Refining a minibinder against bacterial phosphoserine phosphatase

The target is a bacterial phosphoserine phosphatase.

Target sequence: MHLPKSRSESTVSNSSEEGAARCLHVFDMDGTLLRSTATIELARSLGHLEGGQEIEELWFEGKITDTEFWLRLLDMCKDASAADIDEAFHNAPWMAGIVETFADIRSRGEAVIVISQSPAFFVRLLERWGAHETYGSAVELGLPLSESATLLAETKVAITESALATRNLSAQQCVAYGDSSSDLGLFASLPHTVAVNPTPELEALAATRYVGTDIREAYSLGRQLIAKSNREYVT

Starting binder sequence: MHISNEDMVKVNAIVREMRDADFRERGREPPKSAMPDRISEALRIVYLVLGANGEQLQRRQPALYAELKALFAEIEAAQ

Computed backbone of the complex, before any changes:
Amino acid sequence: MHLPKSRSESTVSNSSEEGAARCLHVFDMDGTLLRSTATIELARSLGHLEGGQEIEELWFEGKITDTEFWLRLLDMCKDASAADIDEAFHNAPWMAGIVETFADIRSRGEAVIVISQSPAFFVRLLERWGAHETYGSAVELGLPLSESATLLAETKVAITESALATRNLSAQQCVAYGDSSSDLGLFASLPHTVAVNPTPELEALAATRYVGTDIREAYSLGRQLIAKSNREYVT
Amino acid sequence: MHISNEDMVKVNAIVREMRDADFRERGREPPKSAMPDRISEALRIVYLVLGANGEQLQRRQPALYAELKALFAEIEAAQ
């Protein structure tokens, strides 16, 4: 899909003058930035760990629908205050170095977005740590649940394409970081991909792999992919 | 960009229709959830690998690429 000329001219001029190849960095949350899932960490913090484990297992096995999954998760959270949600977020087992990674991306004039199948009310808290934009499933405390709430793997592709177009960036100026099946579409559509503690299926699609607990190291690999790509065009 | 809760629902609905139409065009039932069964996931991986970045995968993993392409051809022939 083509964009208007006026957006293209403005964006290209500014980005070229402000640094090396400007990039969009697209991070998954569960299993990538977070060494767990939002469902498990909400359930754990609210005293419903076994229930959270059960619905995740049932969902992974295809035994409950997305709507049933969300309804059970929302029931676990029904009496949770904003402070309870904040506690679940801050006590979760995050990768080391997230704030530093997002700050470095920002300092280079680049963008970082987080796209997750997890509930938007949890994912958006990453904006406090410097994510420019966050996207999650349309699951909110106190709002009705739609049958179309779930952010699909294909939705990650659509959002990323829109984010690139708005910034007048090509796929060559994008790095995706992810771990598993919700990232398959994105990894198949982009040249620069870092599989973080990945399933074998995602690793097979990825340009490079990271295993560890410090997202700065995965980010360094993403930067190396960009640097290698730039050298190939120059020579 | 910011996508409101209501607009995210609309985006997901359209994306689901597109995905489901693609499954049906290939003679398959769409997944019931965002976590498709293992067979549907395996077939989807094959389509993504063979249909999108095939040149990169062929260069990096030529034997695997040839096996997956052959598997894809067998799957298509069985339709």

All structures and effects on binding described here are computed predictions, not laboratory measurements.

The first step applies Met35Glu to a binder loop, where the methionine rests against the target's Trp59 and Phe60. The variant ranks lower than the starting design, which remains the incumbent, the best design so far. No reliable binding pose emerges, probably because a charged carboxylate is a poor substitute for a nonpolar side chain beside aromatic rings.

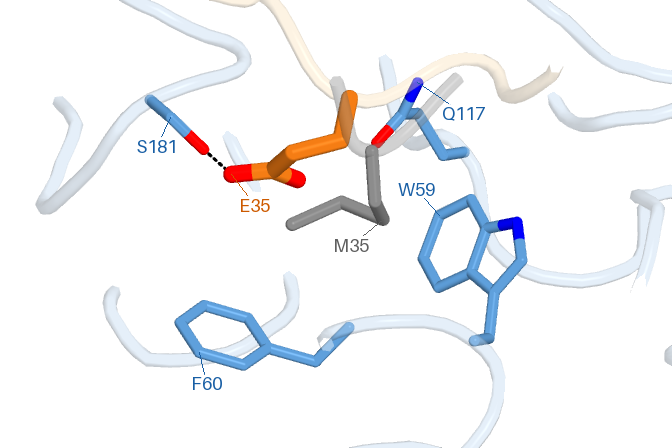
Met35Glu is shown with the old side chain in gray, the new one in orange, and target residues Trp59, Phe60, Gln117 and Ser181 in blue. Each close-up shows one of several predicted models, with close polar atoms joined by dashes; only those that persist from model to model count as bonds in the text.

Leu48Lys replaces a leucine in the binder's second helix that touches target Gly185. The rank is essentially unchanged, and the incumbent stays. The lysine finds no lasting partner, while binder Asn12 and Ala34 gain contacts with target Ser148 and Thr150, respectively, which may offset the loss.

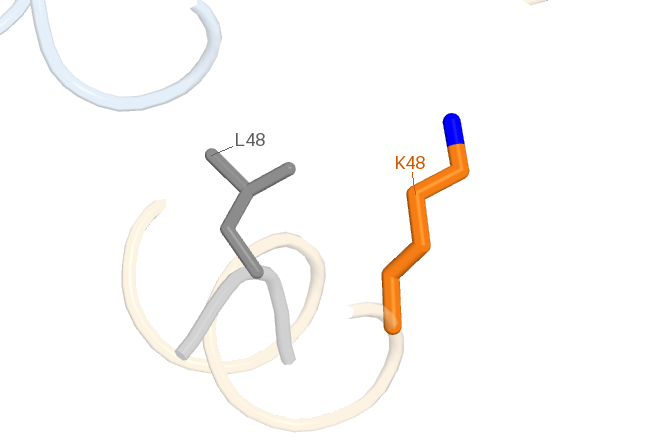
Leu48Lys is shown with the old binder superimposed on the new pose.

In the binder's first helix, Val9Tyr changes a residue lying against target Ser146. The calculation strongly disfavors it and cannot place the binder with confidence. A tyrosine ring may be too bulky for the space that valine occupies beside this target loop.

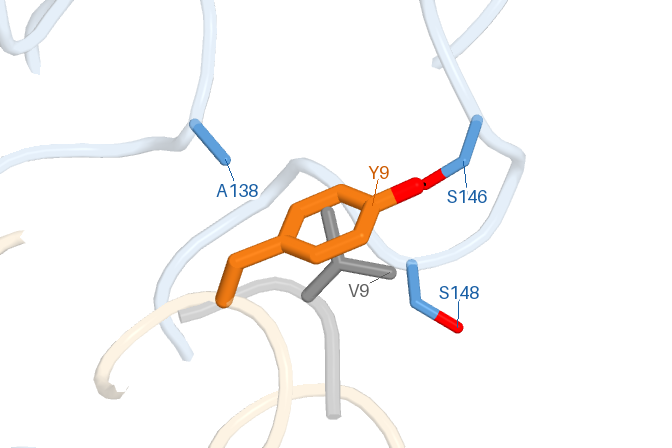
Val9Tyr appears with target Ala138, Ser146 and Ser148.

Farther along that helix, Arg19Glu alters a side chain in contact with target Glu154. The variant ranks much worse and has no dependable pose. The mutation gives up the reach and shape of arginine and would set one acid beside another, so both lost packing and repulsion are plausible.

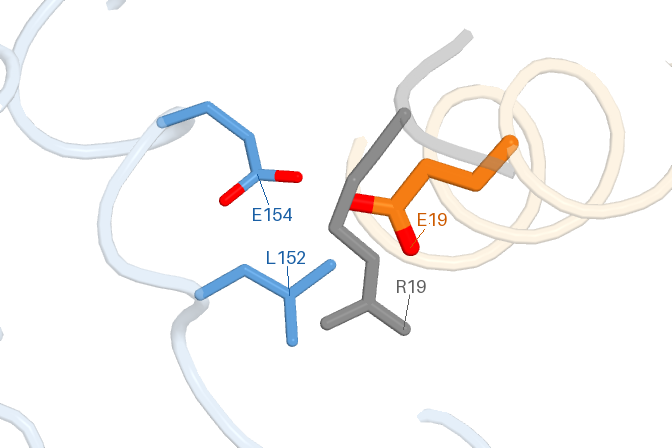
Arg19Glu appears with target Leu152 and Glu154.

Ser33Thr adds a methyl group to a binder loop residue that only grazes target Trp59, Ile64 and Asp66. It is predicted to be harmless but brings no clear gain, and it is not kept. The threonine settles against target Thr65. Retaining a small side chain with a hydroxyl probably preserves the character of the loop.

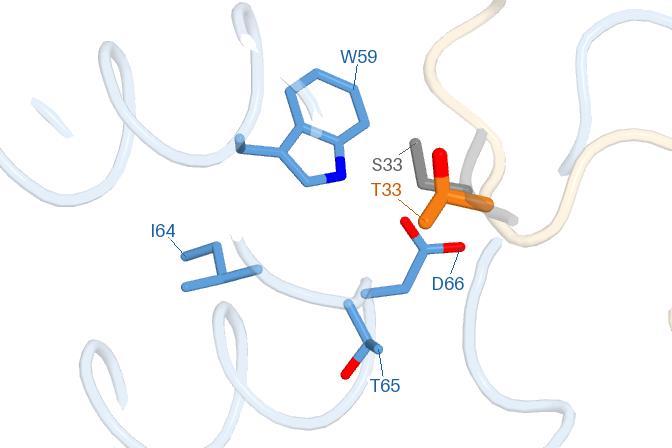
Ser33Thr is drawn among target Trp59, Ile64, Thr65 and Asp66.

The next step, Arg16Glu, reverses a charge in the binder's first helix, where the arginine leans on target Leu152. This is predicted to weaken binding greatly, and the pose becomes uncertain. Arginine's long hydrocarbon stem may cover the leucine better than glutamate can, and nearby target acids could repel the new charge.

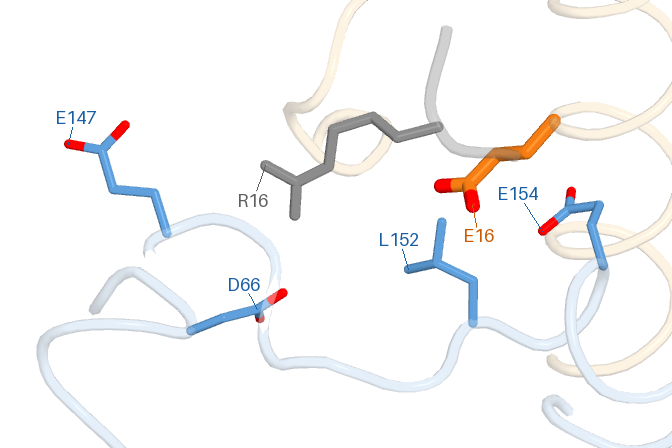
Arg16Glu is superimposed on the earlier pose, with target Asp66, Glu147, Leu152 and Glu154.

Arg16Asn exchanges the same arginine, the neighbor of target Leu152, for a short neutral amide. It ranks lower than the incumbent, again without a trustworthy pose. Avoiding a negative charge is therefore not enough, which suggests that arginine's length, positive charge or both contribute.

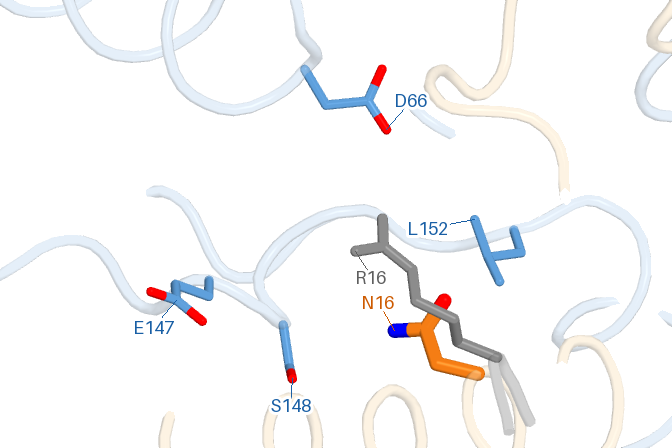
Arg16Asn is shown with target Asp66, Glu147, Ser148 and Leu152.

Arg19Trp puts a large aromatic group in place of the binder arginine that meets target Glu154. The rank falls steeply, and no convincing arrangement of the complex is found. Bulk alone seems unable to replace a flexible, positively charged side chain next to this acid.

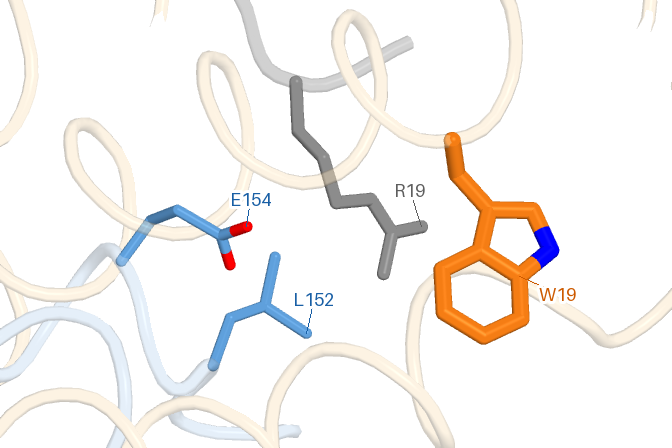
Arg19Trp is superimposed on the earlier pose, beside target Leu152 and Glu154.

Met35Phe returns to the binder loop methionine that contacts target Trp59 and Phe60. The mutation is predicted to strengthen binding, and this variant becomes the incumbent. Phenylalanine keeps both partners. Its flat, rigid ring probably fits the aromatic patch better than methionine does, a preference for nonpolar surface that also agrees with the glutamate result.

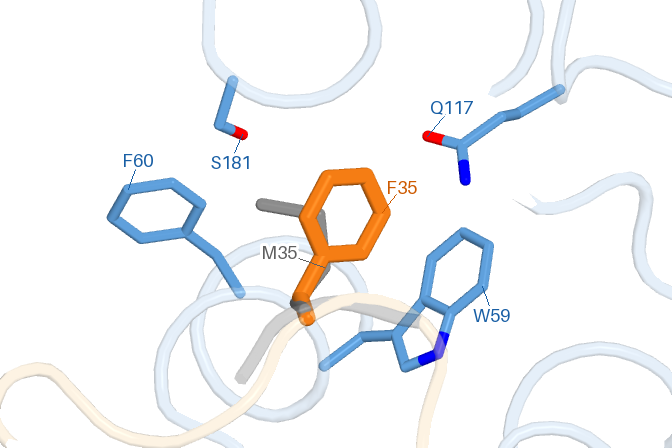
Met35Phe is drawn with target Trp59, Phe60, Gln117 and Ser181.

Leu43Asp changes a residue in the binder's second helix that has no persistent contact with the target. The variant ranks much higher and takes over as incumbent, retaining Phe35. The aspartate has no stable partner either. Elsewhere, binder Asn5 gains a hydrogen bond to target Glu140, and binder Val9 and Lys32 meet target Ser148 and Ile64, respectively. Binder Asn12 loses its hydrogen bond to the target's Ser148 backbone, and binder Val15 leaves target Thr155. These scattered changes do not explain so large a gain.

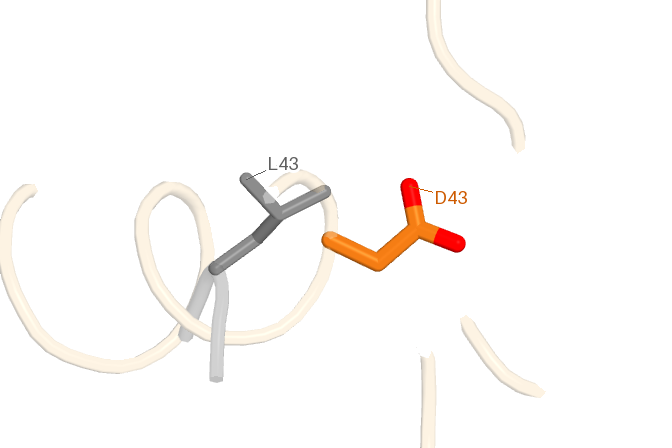
Leu43Asp is shown with the old binder laid over the new pose.

In the binder's fourth helix, Phe72Leu shrinks a side chain that lies across target Ala158, Ile159 and Ser162. The calculation is indifferent, so the mutation is not adopted. Leucine reaches only Ala158 of that group, while other contacts come and go, mostly near the binder's amino terminus. A medium-sized hydrophobic residue apparently suffices on this target helix.

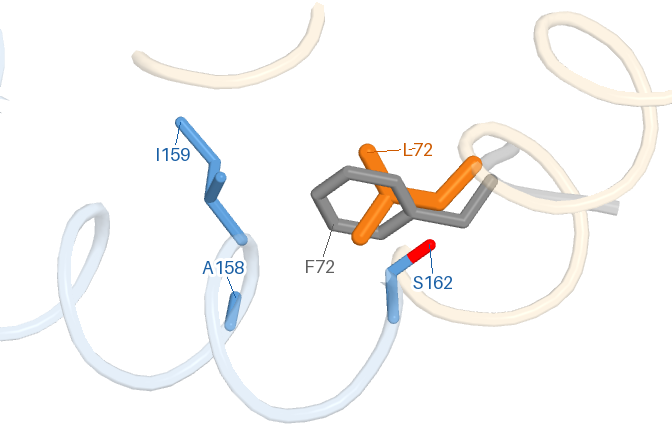
Phe72Leu appears with target Ala158, Ile159 and Ser162.

Ser33Gly removes a binder side chain that, in the current incumbent, touches target Trp59 and hydrogen bonds to its backbone. The mutation is predicted to be very harmful, leaving the binder without a well-defined placement. Unlike serine or threonine, glycine has no hydroxyl, and its flexibility may loosen the binder loop that presents Phe35.

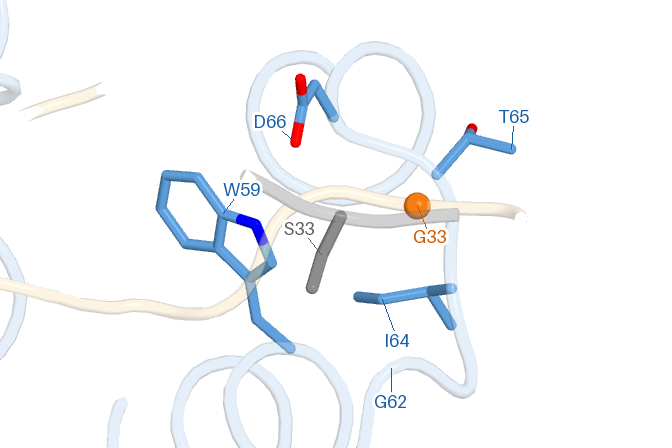
Ser33Gly is superimposed on the earlier pose, with target Trp59, Gly62, Ile64, Thr65 and Asp66.

Ala13Glu lengthens a residue in the binder's first helix that scarcely reaches target Ser148. The calculation strongly favors it, and it joins Met35Phe and Leu43Asp in the incumbent. The glutamate now rests on that serine, and the pose shifts. Binder Asn12 recovers its hydrogen bond to the target's Ser148 backbone and trades packing against target Thr150 for Leu152. Binder Asn5 meets target Leu143 but loses its hydrogen bond to Glu140, and binder Val9 parts from target Ser148. The longer side chain may seat the helix better along this target loop; no salt bridge to it is seen.

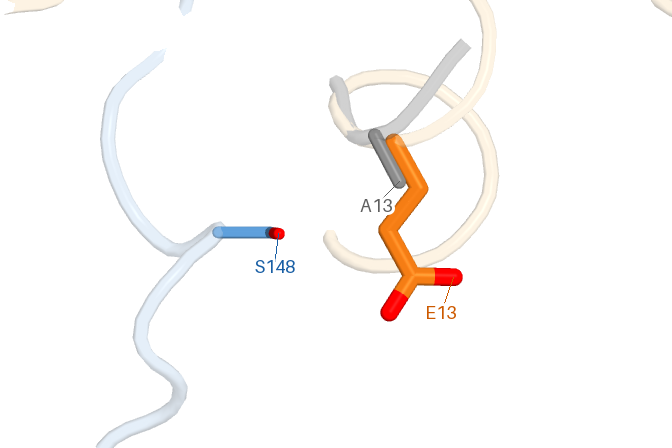
Ala13Glu is drawn beside target Ser148.

Arg44Met removes a charge from the binder's second helix, where the arginine now lies against target Leu184 and forms a salt bridge with target Glu201. The variant ranks far lower. Methionine holds no regular contact, the pose moves, and the binder's first helix loses contacts with target Tyr135 and Leu152. The salt bridge probably helps orient the whole binder, a role that a neutral chain cannot fill.

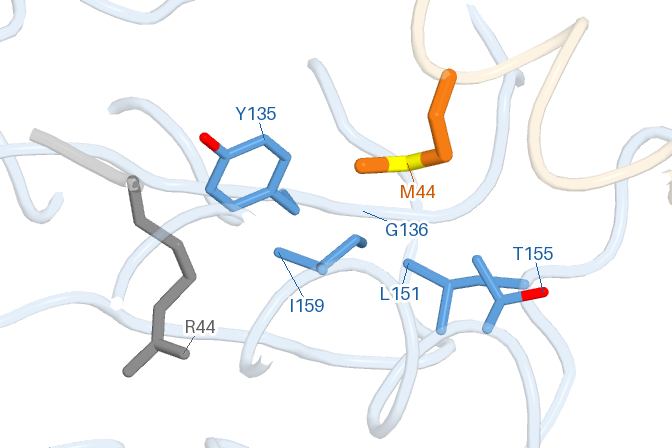
Arg44Met is shown with the old binder laid over the new pose, near target Tyr135, Gly136, Leu151, Thr155 and Ile159.

Arg19Lys preserves the charge of a binder residue that now contacts both Leu152 and Glu154 of the target. It is predicted to weaken binding sharply. Lysine keeps only the contact with Glu154, and binder Asn12, Phe35 and Pro36 lose contacts with target Leu152, Trp70 and Ser182, respectively. Together with the glutamate and tryptophan variants, this suggests that the site needs arginine's reach and flat guanidinium group, beyond a simple positive charge.

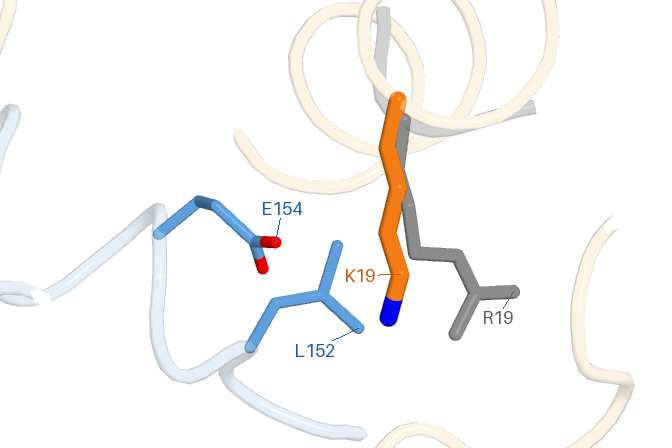
Arg19Lys appears with target Leu152 and Glu154.

Phe72Ala cuts the binder side chain covering target Ala158, Ile159 and Ser162 down to a methyl group. The design ranks much worse. Alanine makes no sustained contact, and binder Met1 loses its backbone hydrogen bonds to target Glu133 and Tyr135. New contacts from binder His2 and Arg38 do not make up the difference. Since leucine is tolerated in an earlier step, the position appears to need a minimum of hydrophobic bulk rather than a ring.

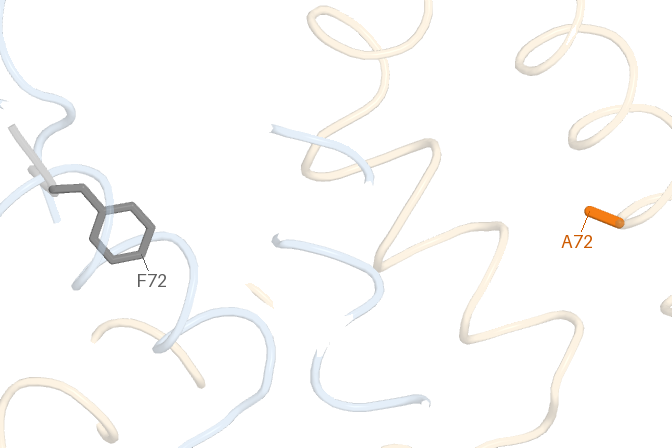
Phe72Ala is shown with the old binder superimposed on the new pose.

Phe23Asp places an acid in the binder's first helix, at a position with no consistent target partner. The mutation is heavily disfavored, and the incumbent stands. Aspartate also stays clear of the target, but binder Asn12 and Arg19 lose touch with target Leu152, among other rearrangements. The phenylalanine may support the binder's own fold, although the interface contacts cannot establish this.

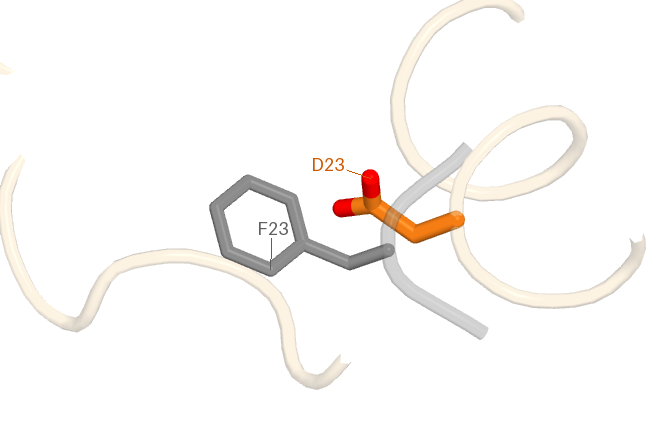
Phe23Asp is shown with no target residue near enough to draw.

The best design overall carries Ala13Glu, Met35Phe and Leu43Asp. It ranks far higher than the starting design, and its interface is predicted with confidence.

Final binder sequence: MHISNEDMVKVNEIVREMRDADFRERGREPPKSAFPDRISEADRIVYLVLGANGEQLQRRQPALYAELKALFAEIEAAQ

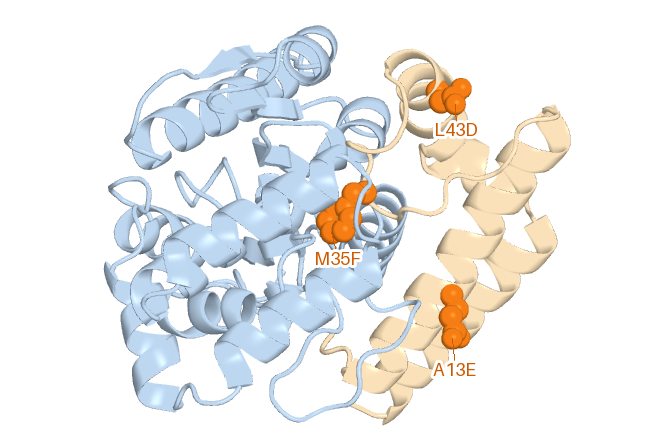
The final complex has the target in pale blue, the binder in pale orange, and the side chains that differ from the start as orange spheres.

The predictions favor a binder whose first helix follows the target from Ser146 to Thr155. Binder Asn12 supplies hydrogen bonds there, Glu13 is preferred to alanine beside target Ser148, and arginines at binder positions 16 and 19 cover target Leu152, with the latter also reaching Glu154. In the binder loop, the calculation favors phenylalanine at 35 against the aromatic patch around target Trp59, supported by a small hydroxyl-bearing residue at 33. It also favors binder Arg44 opposite target Glu201 and a substantial hydrophobic side chain, phenylalanine or leucine, at binder position 72. Aspartate is preferred to leucine at binder position 43 for reasons that remain unclear.

The binder changes predicted to be harmful are an acid at 35, a bulky ring at 9, glycine at 33, alanine at 72, and every tested replacement of Arg16, Arg19 or Arg44, including lysine at 19. Positions outside the interface deserve individual attention, since exchanging a hydrophobic residue for aspartate is strongly favored at 43 and strongly disfavored at 23.